The binder covers a surface where strands and neighboring helices meet on a GTP-binding protein from a Candidatus Lokiarchaeota archaeon. Every structure and outcome here is computed, and none is measured.

Target sequence: MNIVGKKKYFFKVLVAGPPGAGKTSLLRRYIKDKFDESTIMTIGVDFFLKNLEINENLNCSLQLWDFGGQKQFEKLHETYVEGASGALILIDLTRVPSMEVVDKWMNIVRLEKHDLPVILLGSKSDLKDLIIVDEEFMRKVMDKYSINHYLKTSAKTGINVDKSFEVIAKEILQSKNLM

Starting binder, a 71-residue miniprotein: MSEKEEIKERLLELLERLIKAINRLQQQPEPSEEVLEEIKEIADLLNEGFNDPNVDPEEIEEKVEEVEKKV

Here is the predicted structure of the unmutated complex.
């Protein structure tokens, strides 16, 4: 039962990026800190439900969709993105970056909505000696796709994990003039 | 095409229908927890079938149809 005056929104959020970029680890780290009993098991995609309090008058429920990398499910990507409110794009900081790979995932997540809110995540930031992706590449991605936020994350240490979901939720609310 | 490949192809069709049901559920202001749990059960059955196709797709389809009526 909702308290009078408190609003709750339901947003579908895509978690996308190449295999091995840490999508599943990011989600499991984020979910681990809260008791969410609505988790759906993996069948080519992980589906999670997570409640997030934005402020005293505003809550969000995020339906989180982790795109699996198995080829047998690729024909379903277009169906997976239907109705999405926003997306997180993960780039592994320890691997050679490719604009072609970023272009692929951006085209998928924005298939229905060309201005879908997206934030860019540089994953595995704890592996400092192995980081080879520089800030210039990330700025090129942000400029090309009009992305306003870039965060470096570590599922191992927890750095910016919660923040990533807070930022995308706020971007979605702002894009819909609800905040 | 082997019998197992035919079963997996059928399971992909059922998965797509389940995904569309989830998409419709998210449009509801207060999604039913009972329907979410039914979806989770179907997702588990589909995952088992993709890993070991000894499931009966018709039984899974019946569950999908029941969820589709509720969304």
């Amino acid at each position: 039962m909702n308290i009078v005056g408190k609003k709750k929104y339901f947003f579908k959020v895509l978690v996308a990026g190449p295999p091995g970029a840490g999508k599943t680890s990011l989600l499991r780290r984020y979910i681990k800190d809260k008791f969410d009993e609505s988790t759906i098991m993996t069948i080519g995609v992980d589906f999670f439900l997570k409640n997030l309090e934005i402020n005293e008058n505003l809550n969000c429920s995020l339906q989180l969709w982790d795109f699996g990398g198995q080829k047998q499910f690729e024909k379903l990507h277009e169906t997976y993105v239907e109705g999405a409110s926003g997306a997180l794009i993960l780039i592994d900081l320890t691997r050679v970056p490719s604009m072609e790979v970023v272009d692929k995932w951006m085209n998928i997540v924005r298939l229905e909505k060309h201005d879908l809110p997206v934030i860019l995540l540089g994953s595995k930031s704890d592996l400092k000696d192995l980081i080879i992706v520089d800030e210039e590449f990330m700025r090129k991605v942000m400029d090309k796709y009009s992305i306003n936020h870039y965060l470096k994350t570590s599922a191992k240490t927890g750095i910016n994990v919660d923040k990533s979901f807070e930022v995308i939720a706020k971007e979605i609310l702002q894009s819909k003039n609800l905040m | 095409m082997s019998e197992k490949e035919e079963i997996k192809e059928r399971l992909l069709e059922l998965l797509e229908r389940l995904i569309k049901a989830i998409n419709r559920l998210q449009q509801q202001p207060e999604p039913s927890e009972e329907v979410l749990e039914e979806i989770k059960e179907i997702a588990d059955l589909l995952n088992e079938g993709f890993n070991d196709p000894n499931v009966d797709p018709e039984e899974i389809e019946e569950k999908v149809e029941e969820v589709e009526k509720k969304v």

## Design 1: position 15

What happens when the binder's first helix has leucine 15 changed to isoleucine?

Result: Predicted binding is essentially unchanged. Neither version docks convincingly, so there are no contacts to compare. Leu15 stays.

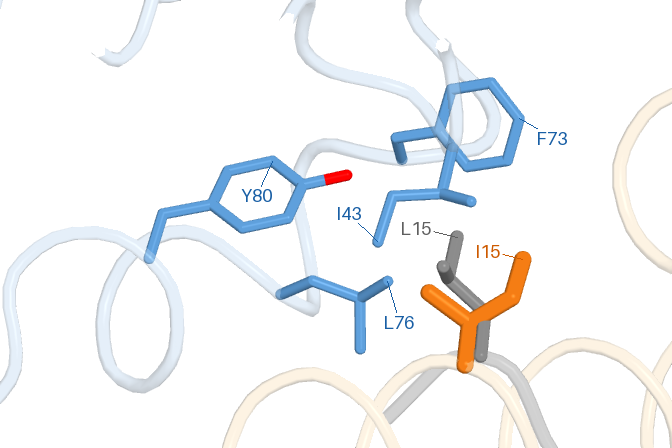
Leucine 15 to isoleucine near target Phe73 and Leu76, with the old side chain gray, the new orange and target residues blue. Each close-up shows one of several predicted models, with close polar atoms joined by dashes; some don't hold up in repeat predictions, and the text doesn't count them.

## Design 2: position 26

Farther along that helix, what does changing glutamine 26 to glycine do?

Result: Predicted binding is improved. The binder now finds a definite placement, with Gly26 grazing target Phe10 and Gln63. Removing the side chain may let the helix approach more closely. This becomes the best design so far.

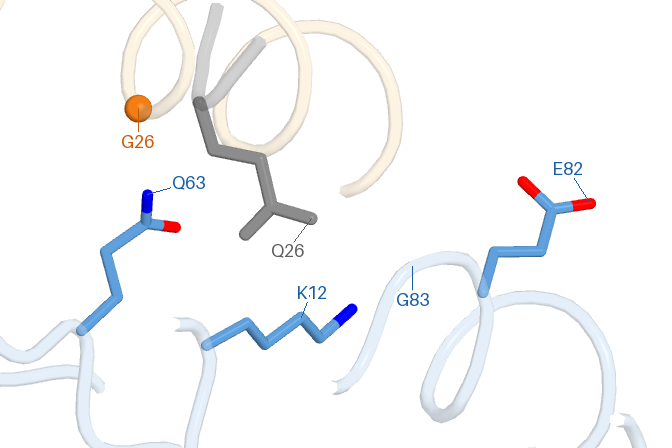
Glutamine 26 to glycine, near target Lys12 and Gln63.

## Design 3: position 40

In the second helix, what comes of lysine 40 to arginine?

Result: Predicted binding stays about the same. Lys40 has no consistent partner, and the similarly charged arginine only brushes target Glu37 and Thr39. The change is dropped.

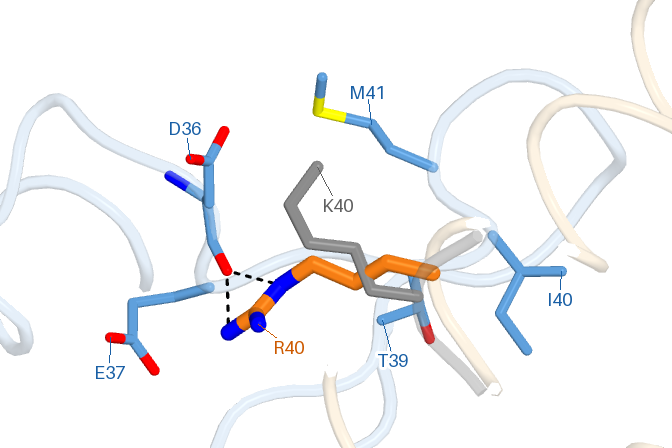
Lysine 40 to arginine, near target Glu37 and Thr39.

## Design 4: positions 23 and 36

What about asparagine 23 to phenylalanine with leucine 36 to methionine, one in each helix?

Result: Predicted binding is greatly improved. Asn23 hydrogen-bonds to target Lys12 and touches Trp65. Phe23 instead lies against Lys12, Gln63, Trp65 and Gly83, its backbone bonding to Gln63. Position 36 moves from target Leu49 to Ser38 and Ile40, and binder Gln27 gains a hydrogen bond to target Gln63. Broader nonpolar contact plausibly helps, though neither change can be credited alone. Both are kept.

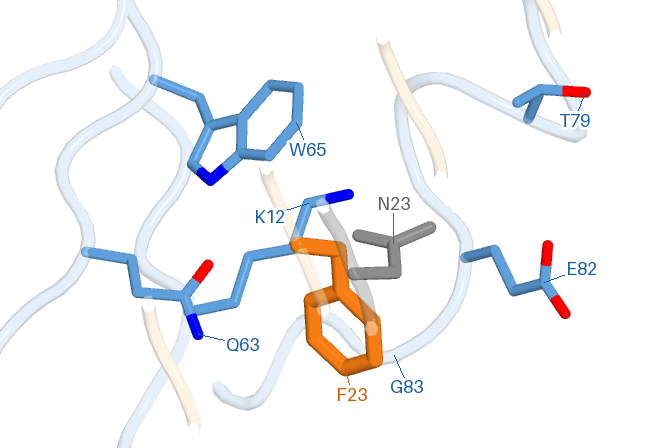
Asparagine 23 to phenylalanine, near target Lys12, Gln63 and Trp65.

## Design 5: position 19

How does the first helix take isoleucine 19 to leucine?

Result: The change improves predicted binding. Both residues touch target Val45, Trp65 and Thr79, but leucine trades Tyr80 for Leu76, and binder Leu15 reaches target Thr42. Although two hydrogen bonds vanish elsewhere, leucine's branching seems to fit this hydrophobic patch better. This is now the best design so far.

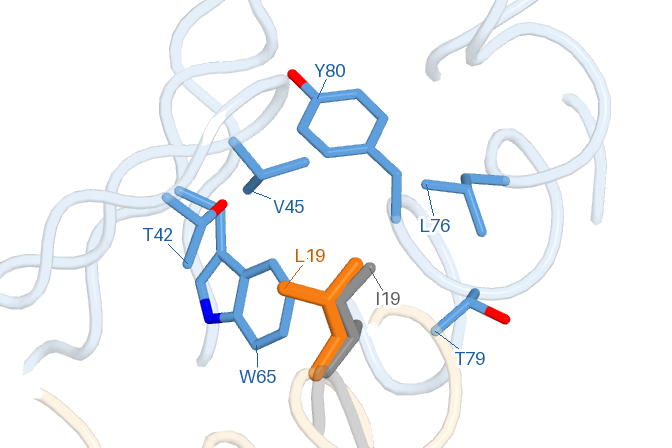
Isoleucine 19 to leucine, among target Val45, Trp65 and Leu76.

## Design 6: position 39

What follows from isoleucine 39 to alanine in the second helix?

Result: Predicted binding is sharply reduced. Ile39 rests on target Ile40, whereas alanine meets Phe47. Binder Ile22 also loses target Ile40, suggesting that the larger side chain supports a hydrophobic cluster. Ile39 stays.

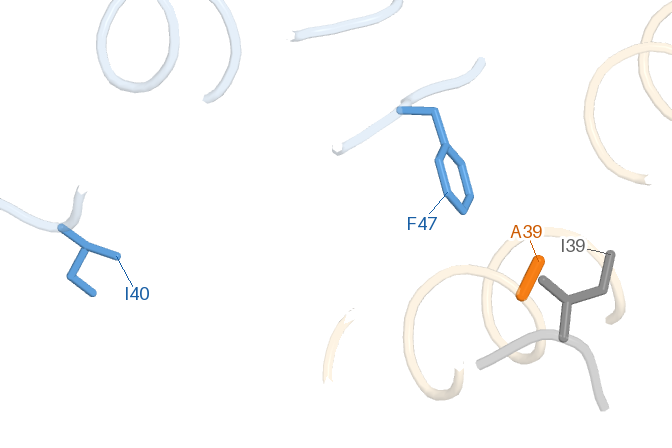
Isoleucine 39 to alanine, beside target Ile40 and Phe47.

## Design 7: position 26

What is the effect of glycine 26 to threonine?

Result: A large reduction in predicted binding follows. Threonine presses on target Phe47, Leu49 and Gln63, which glycine only skims, but binder Leu15, Leu19 and Ile22 each lose a contact. The added bulk may prop the helix away. Gly26 remains.

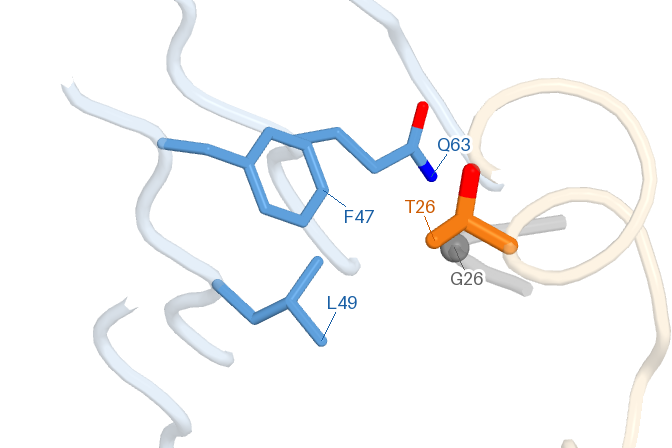
Glycine 26 to threonine, facing target Phe47, Leu49 and Gln63.

## Design 8: positions 19 and 26

How does leucine 19 to asparagine fare alongside glycine 26 to serine?

Result: Predicted binding is greatly reduced, and no reliable placement survives. Asparagine brings a polar amide to leucine's hydrophobic patch, while serine adds bulk where glycine has none. Either could be responsible, and both are dropped.

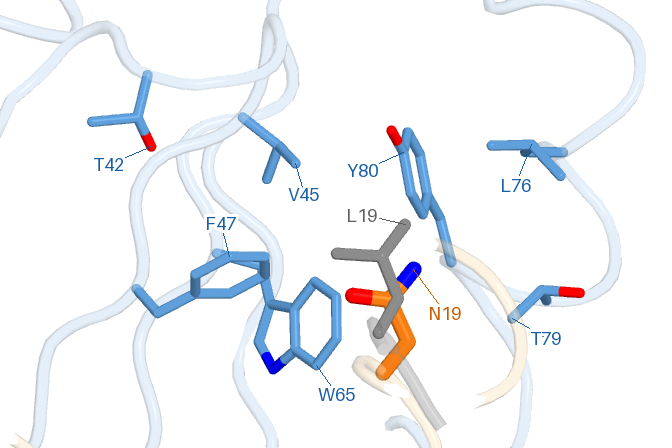
Leucine 19 to asparagine, near target Val45, Trp65 and Leu76.

## Design 9: position 16

What happens with glutamate 16 to tryptophan in the first helix?

Result: Predicted binding is severely reduced. Glu16 lies against target Leu76 and Thr79 and hydrogen-bonds to the latter; with tryptophan, the docking becomes uncertain. The ring probably cannot replace that bond and may be too large. Glu16 stays.

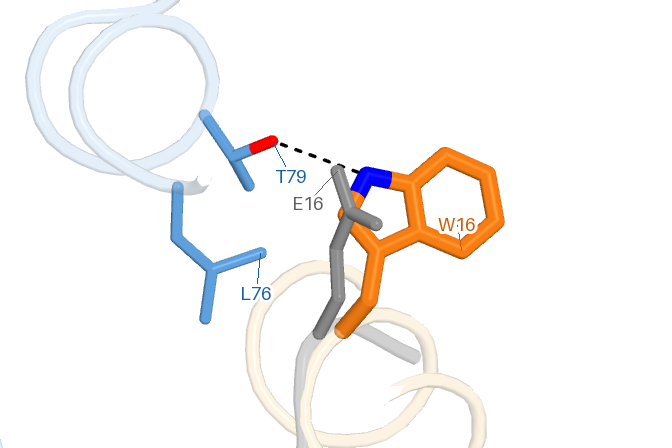
Glutamate 16 to tryptophan, beside target Leu76 and Thr79.

## Design 10: position 40

What does lysine 40 to leucine do?

Result: It reduces predicted binding. By now, binder Lys40 touches target Ile40 and hydrogen-bonds to the backbone of Asp36. Leucine holds neither contact, presumably because it is shorter and its side chain cannot donate a hydrogen bond. Lys40 is retained.

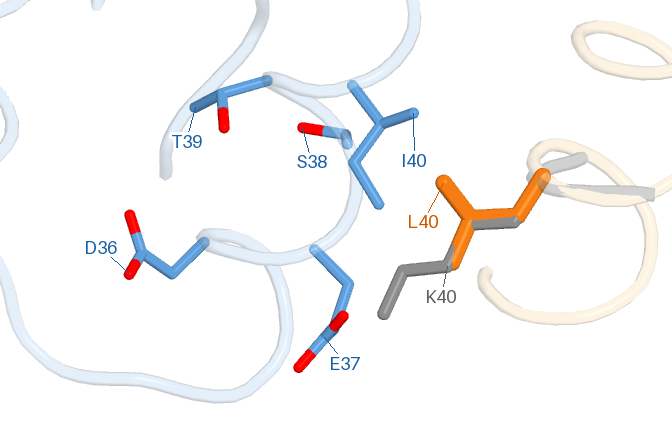
Lysine 40 to leucine, near target Asp36 and Ile40.

## Design 11: positions 19 and 22

Within the first helix, what comes of leucine 19 to tyrosine plus isoleucine 22 to glutamine?

Result: Predicted binding is much reduced. Tyrosine keeps leucine's partners, while glutamine retains target Phe47 and Trp65 but loses Ile40. Binder Phe23 and Gln27 lose contacts with target Gln63. Crowding at 19 or polarity at 22 could explain this, and neither change is kept.

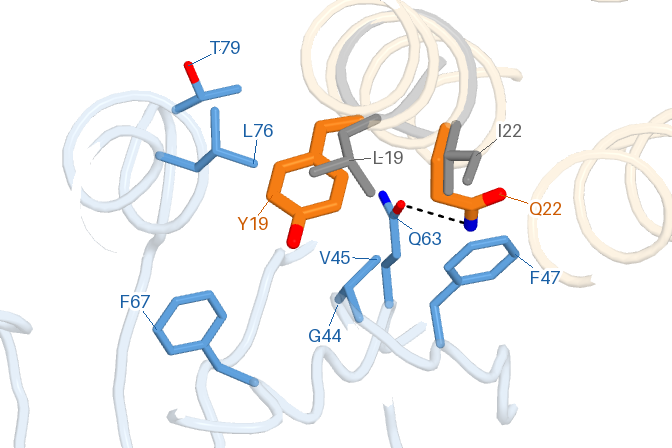
Leucine 19 to tyrosine and isoleucine 22 to glutamine, near target Val45, Phe47 and Leu76.

## Design 12: positions 31 and 47

What about proline 31 to phenylalanine in the loop, with asparagine 47 to threonine in the second helix?

Result: Here predicted binding is reduced. Position 31 touches target Leu49 either way. Thr47 still meets target Ile43 but lacks asparagine's hydrogen bond to its backbone and the contact with Thr42. That loss may matter, as may a loop loosened without proline. Both changes are discarded.

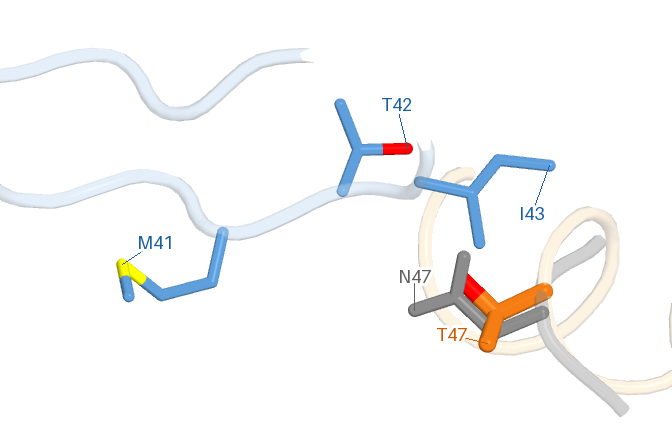
Asparagine 47 to threonine, beside target Thr42 and Ile43.

## Design 13: positions 20 and 47

How does lysine 20 to glutamate, in the first helix, combine with asparagine 47 to histidine?

Result: The pair greatly reduces predicted binding. Lys20 rests on target Thr79, whereas glutamate puts negative charge near target Glu82. Histidine shifts the hydrogen bond from the backbone of target Ile43 to that of Thr42. Repulsion is a plausible cause, but is not isolated. Neither change stays.

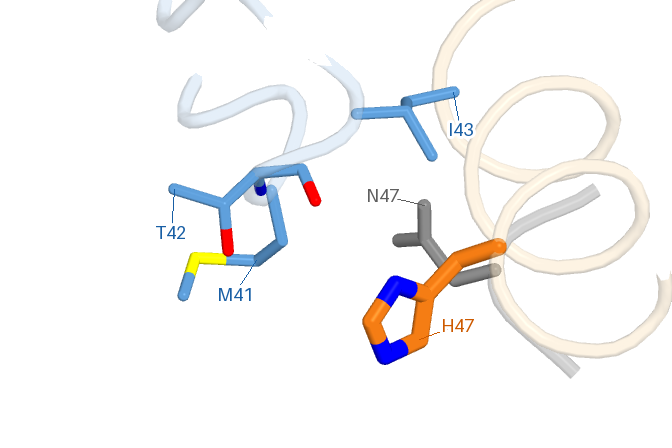
Asparagine 47 to histidine, beside target Thr42 and Ile43.

## Design 14: positions 15 and 23

What follows from leucine 15 to lysine with phenylalanine 23 to glutamine?

Result: Predicted binding is strongly reduced, and the binder shifts. Lys15 gives up target Thr42 and forms a salt bridge with Asp46. Gln23 hydrogen-bonds to target Lys12 and the Glu82 backbone but loses the ring's packing. The new polar links apparently cannot repay the lost nonpolar contact. Both changes are dropped.

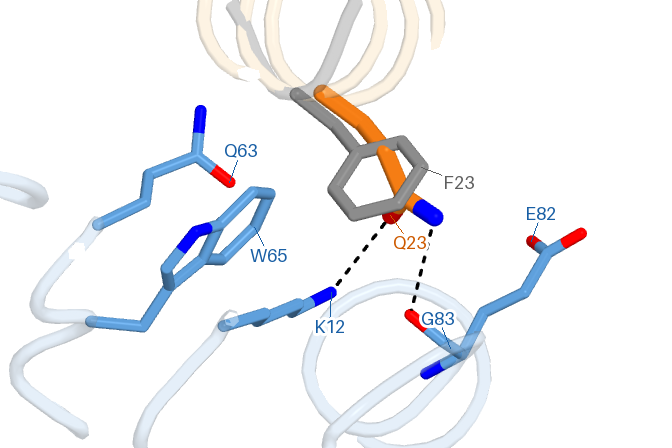
Phenylalanine 23 to glutamine, near target Lys12, Trp65 and Glu82.

## Design 15: position 22

What is the effect of isoleucine 22 to histidine?

Result: Predicted binding is reduced. Histidine keeps target Phe47 and Trp65 and adds hydrogen bonds to Gln63, but leaves Ile40. An aliphatic side chain seems to suit this hydrophobic spot better. Ile22 stays.

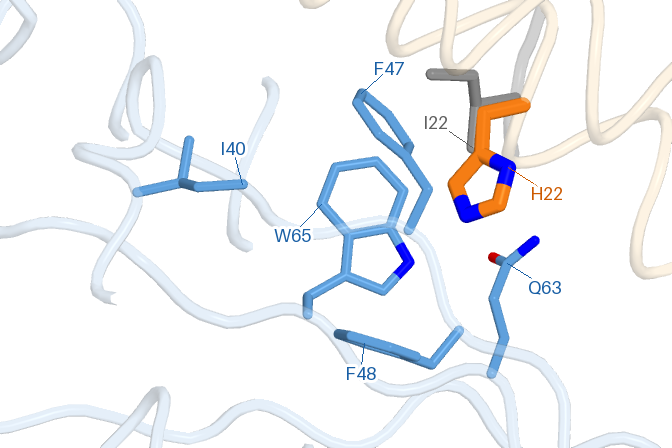
Isoleucine 22 to histidine, among target Ile40, Phe47, Gln63 and Trp65.

## Design 16: positions 23 and 26

What happens with phenylalanine 23 to asparagine and glycine 26 to glutamine, both starting residues?

Result: Together they leave predicted binding far reduced. Asn23 hydrogen-bonds to target Lys12 and the Thr79 backbone but lacks the ring's packing on Trp65. Gln26 bonds to target Gln63, while binder Gln27 loses that partner. Lost packing and added bulk may both contribute. Neither change is kept.

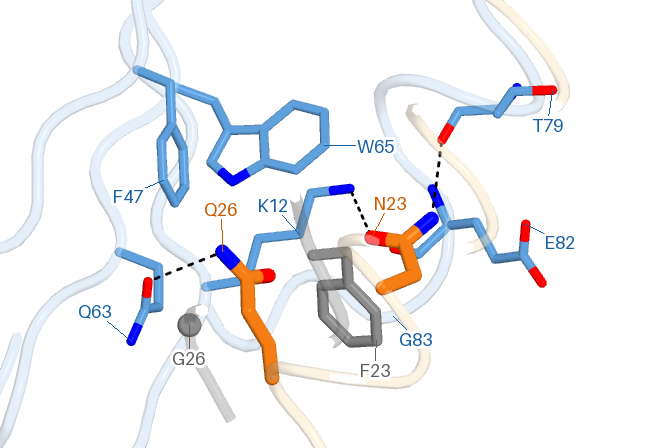
Phenylalanine 23 to asparagine and glycine 26 to glutamine, near target Lys12, Gln63 and Trp65.

## What this target wants

Design 5 is the best overall, carrying Leu19, Phe23, Gly26 and Met36. Its predicted binding is greatly improved over the start, with a confidently modelled interface.

Final binder: MSEKEEIKERLLELLERLLKAIFRLGQQPEPSEEVMEEIKEIADLLNEGFNDPNVDPEEIEEKVEEVEKKV

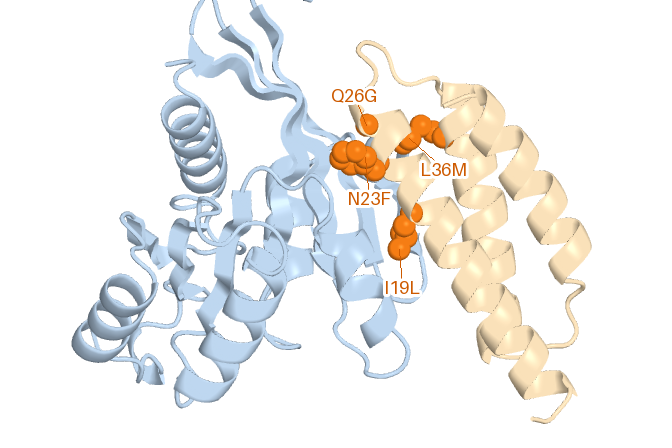
The final complex, with the target pale blue, the binder pale orange and side chains that differ from the start as orange spheres.

The predictions favor a hydrophobic face on the binder's first helix: Leu12 and Leu15 against target Phe73 and Leu76, and Leu19, Ile22 and Phe23 around target Trp65. Glycine, with no side chain, is preferred at 26. From the second helix, Met36 and Ile39 cover target Ile40. Support for Phe23 and Met36 comes only from paired changes.

Polar side chains are favored where they reach a partner: binder Glu16 to target Thr79, Gln27 to Gln63, and Lys40 and Asn47 to the target backbone.

The predictions discourage bulk at 26, tryptophan at 16, shrinking Ile39 and, less certainly, negative charge near target Glu82. Above all, they disfavor trading hydrophobic packing for polar side chains, even ones that form new hydrogen bonds.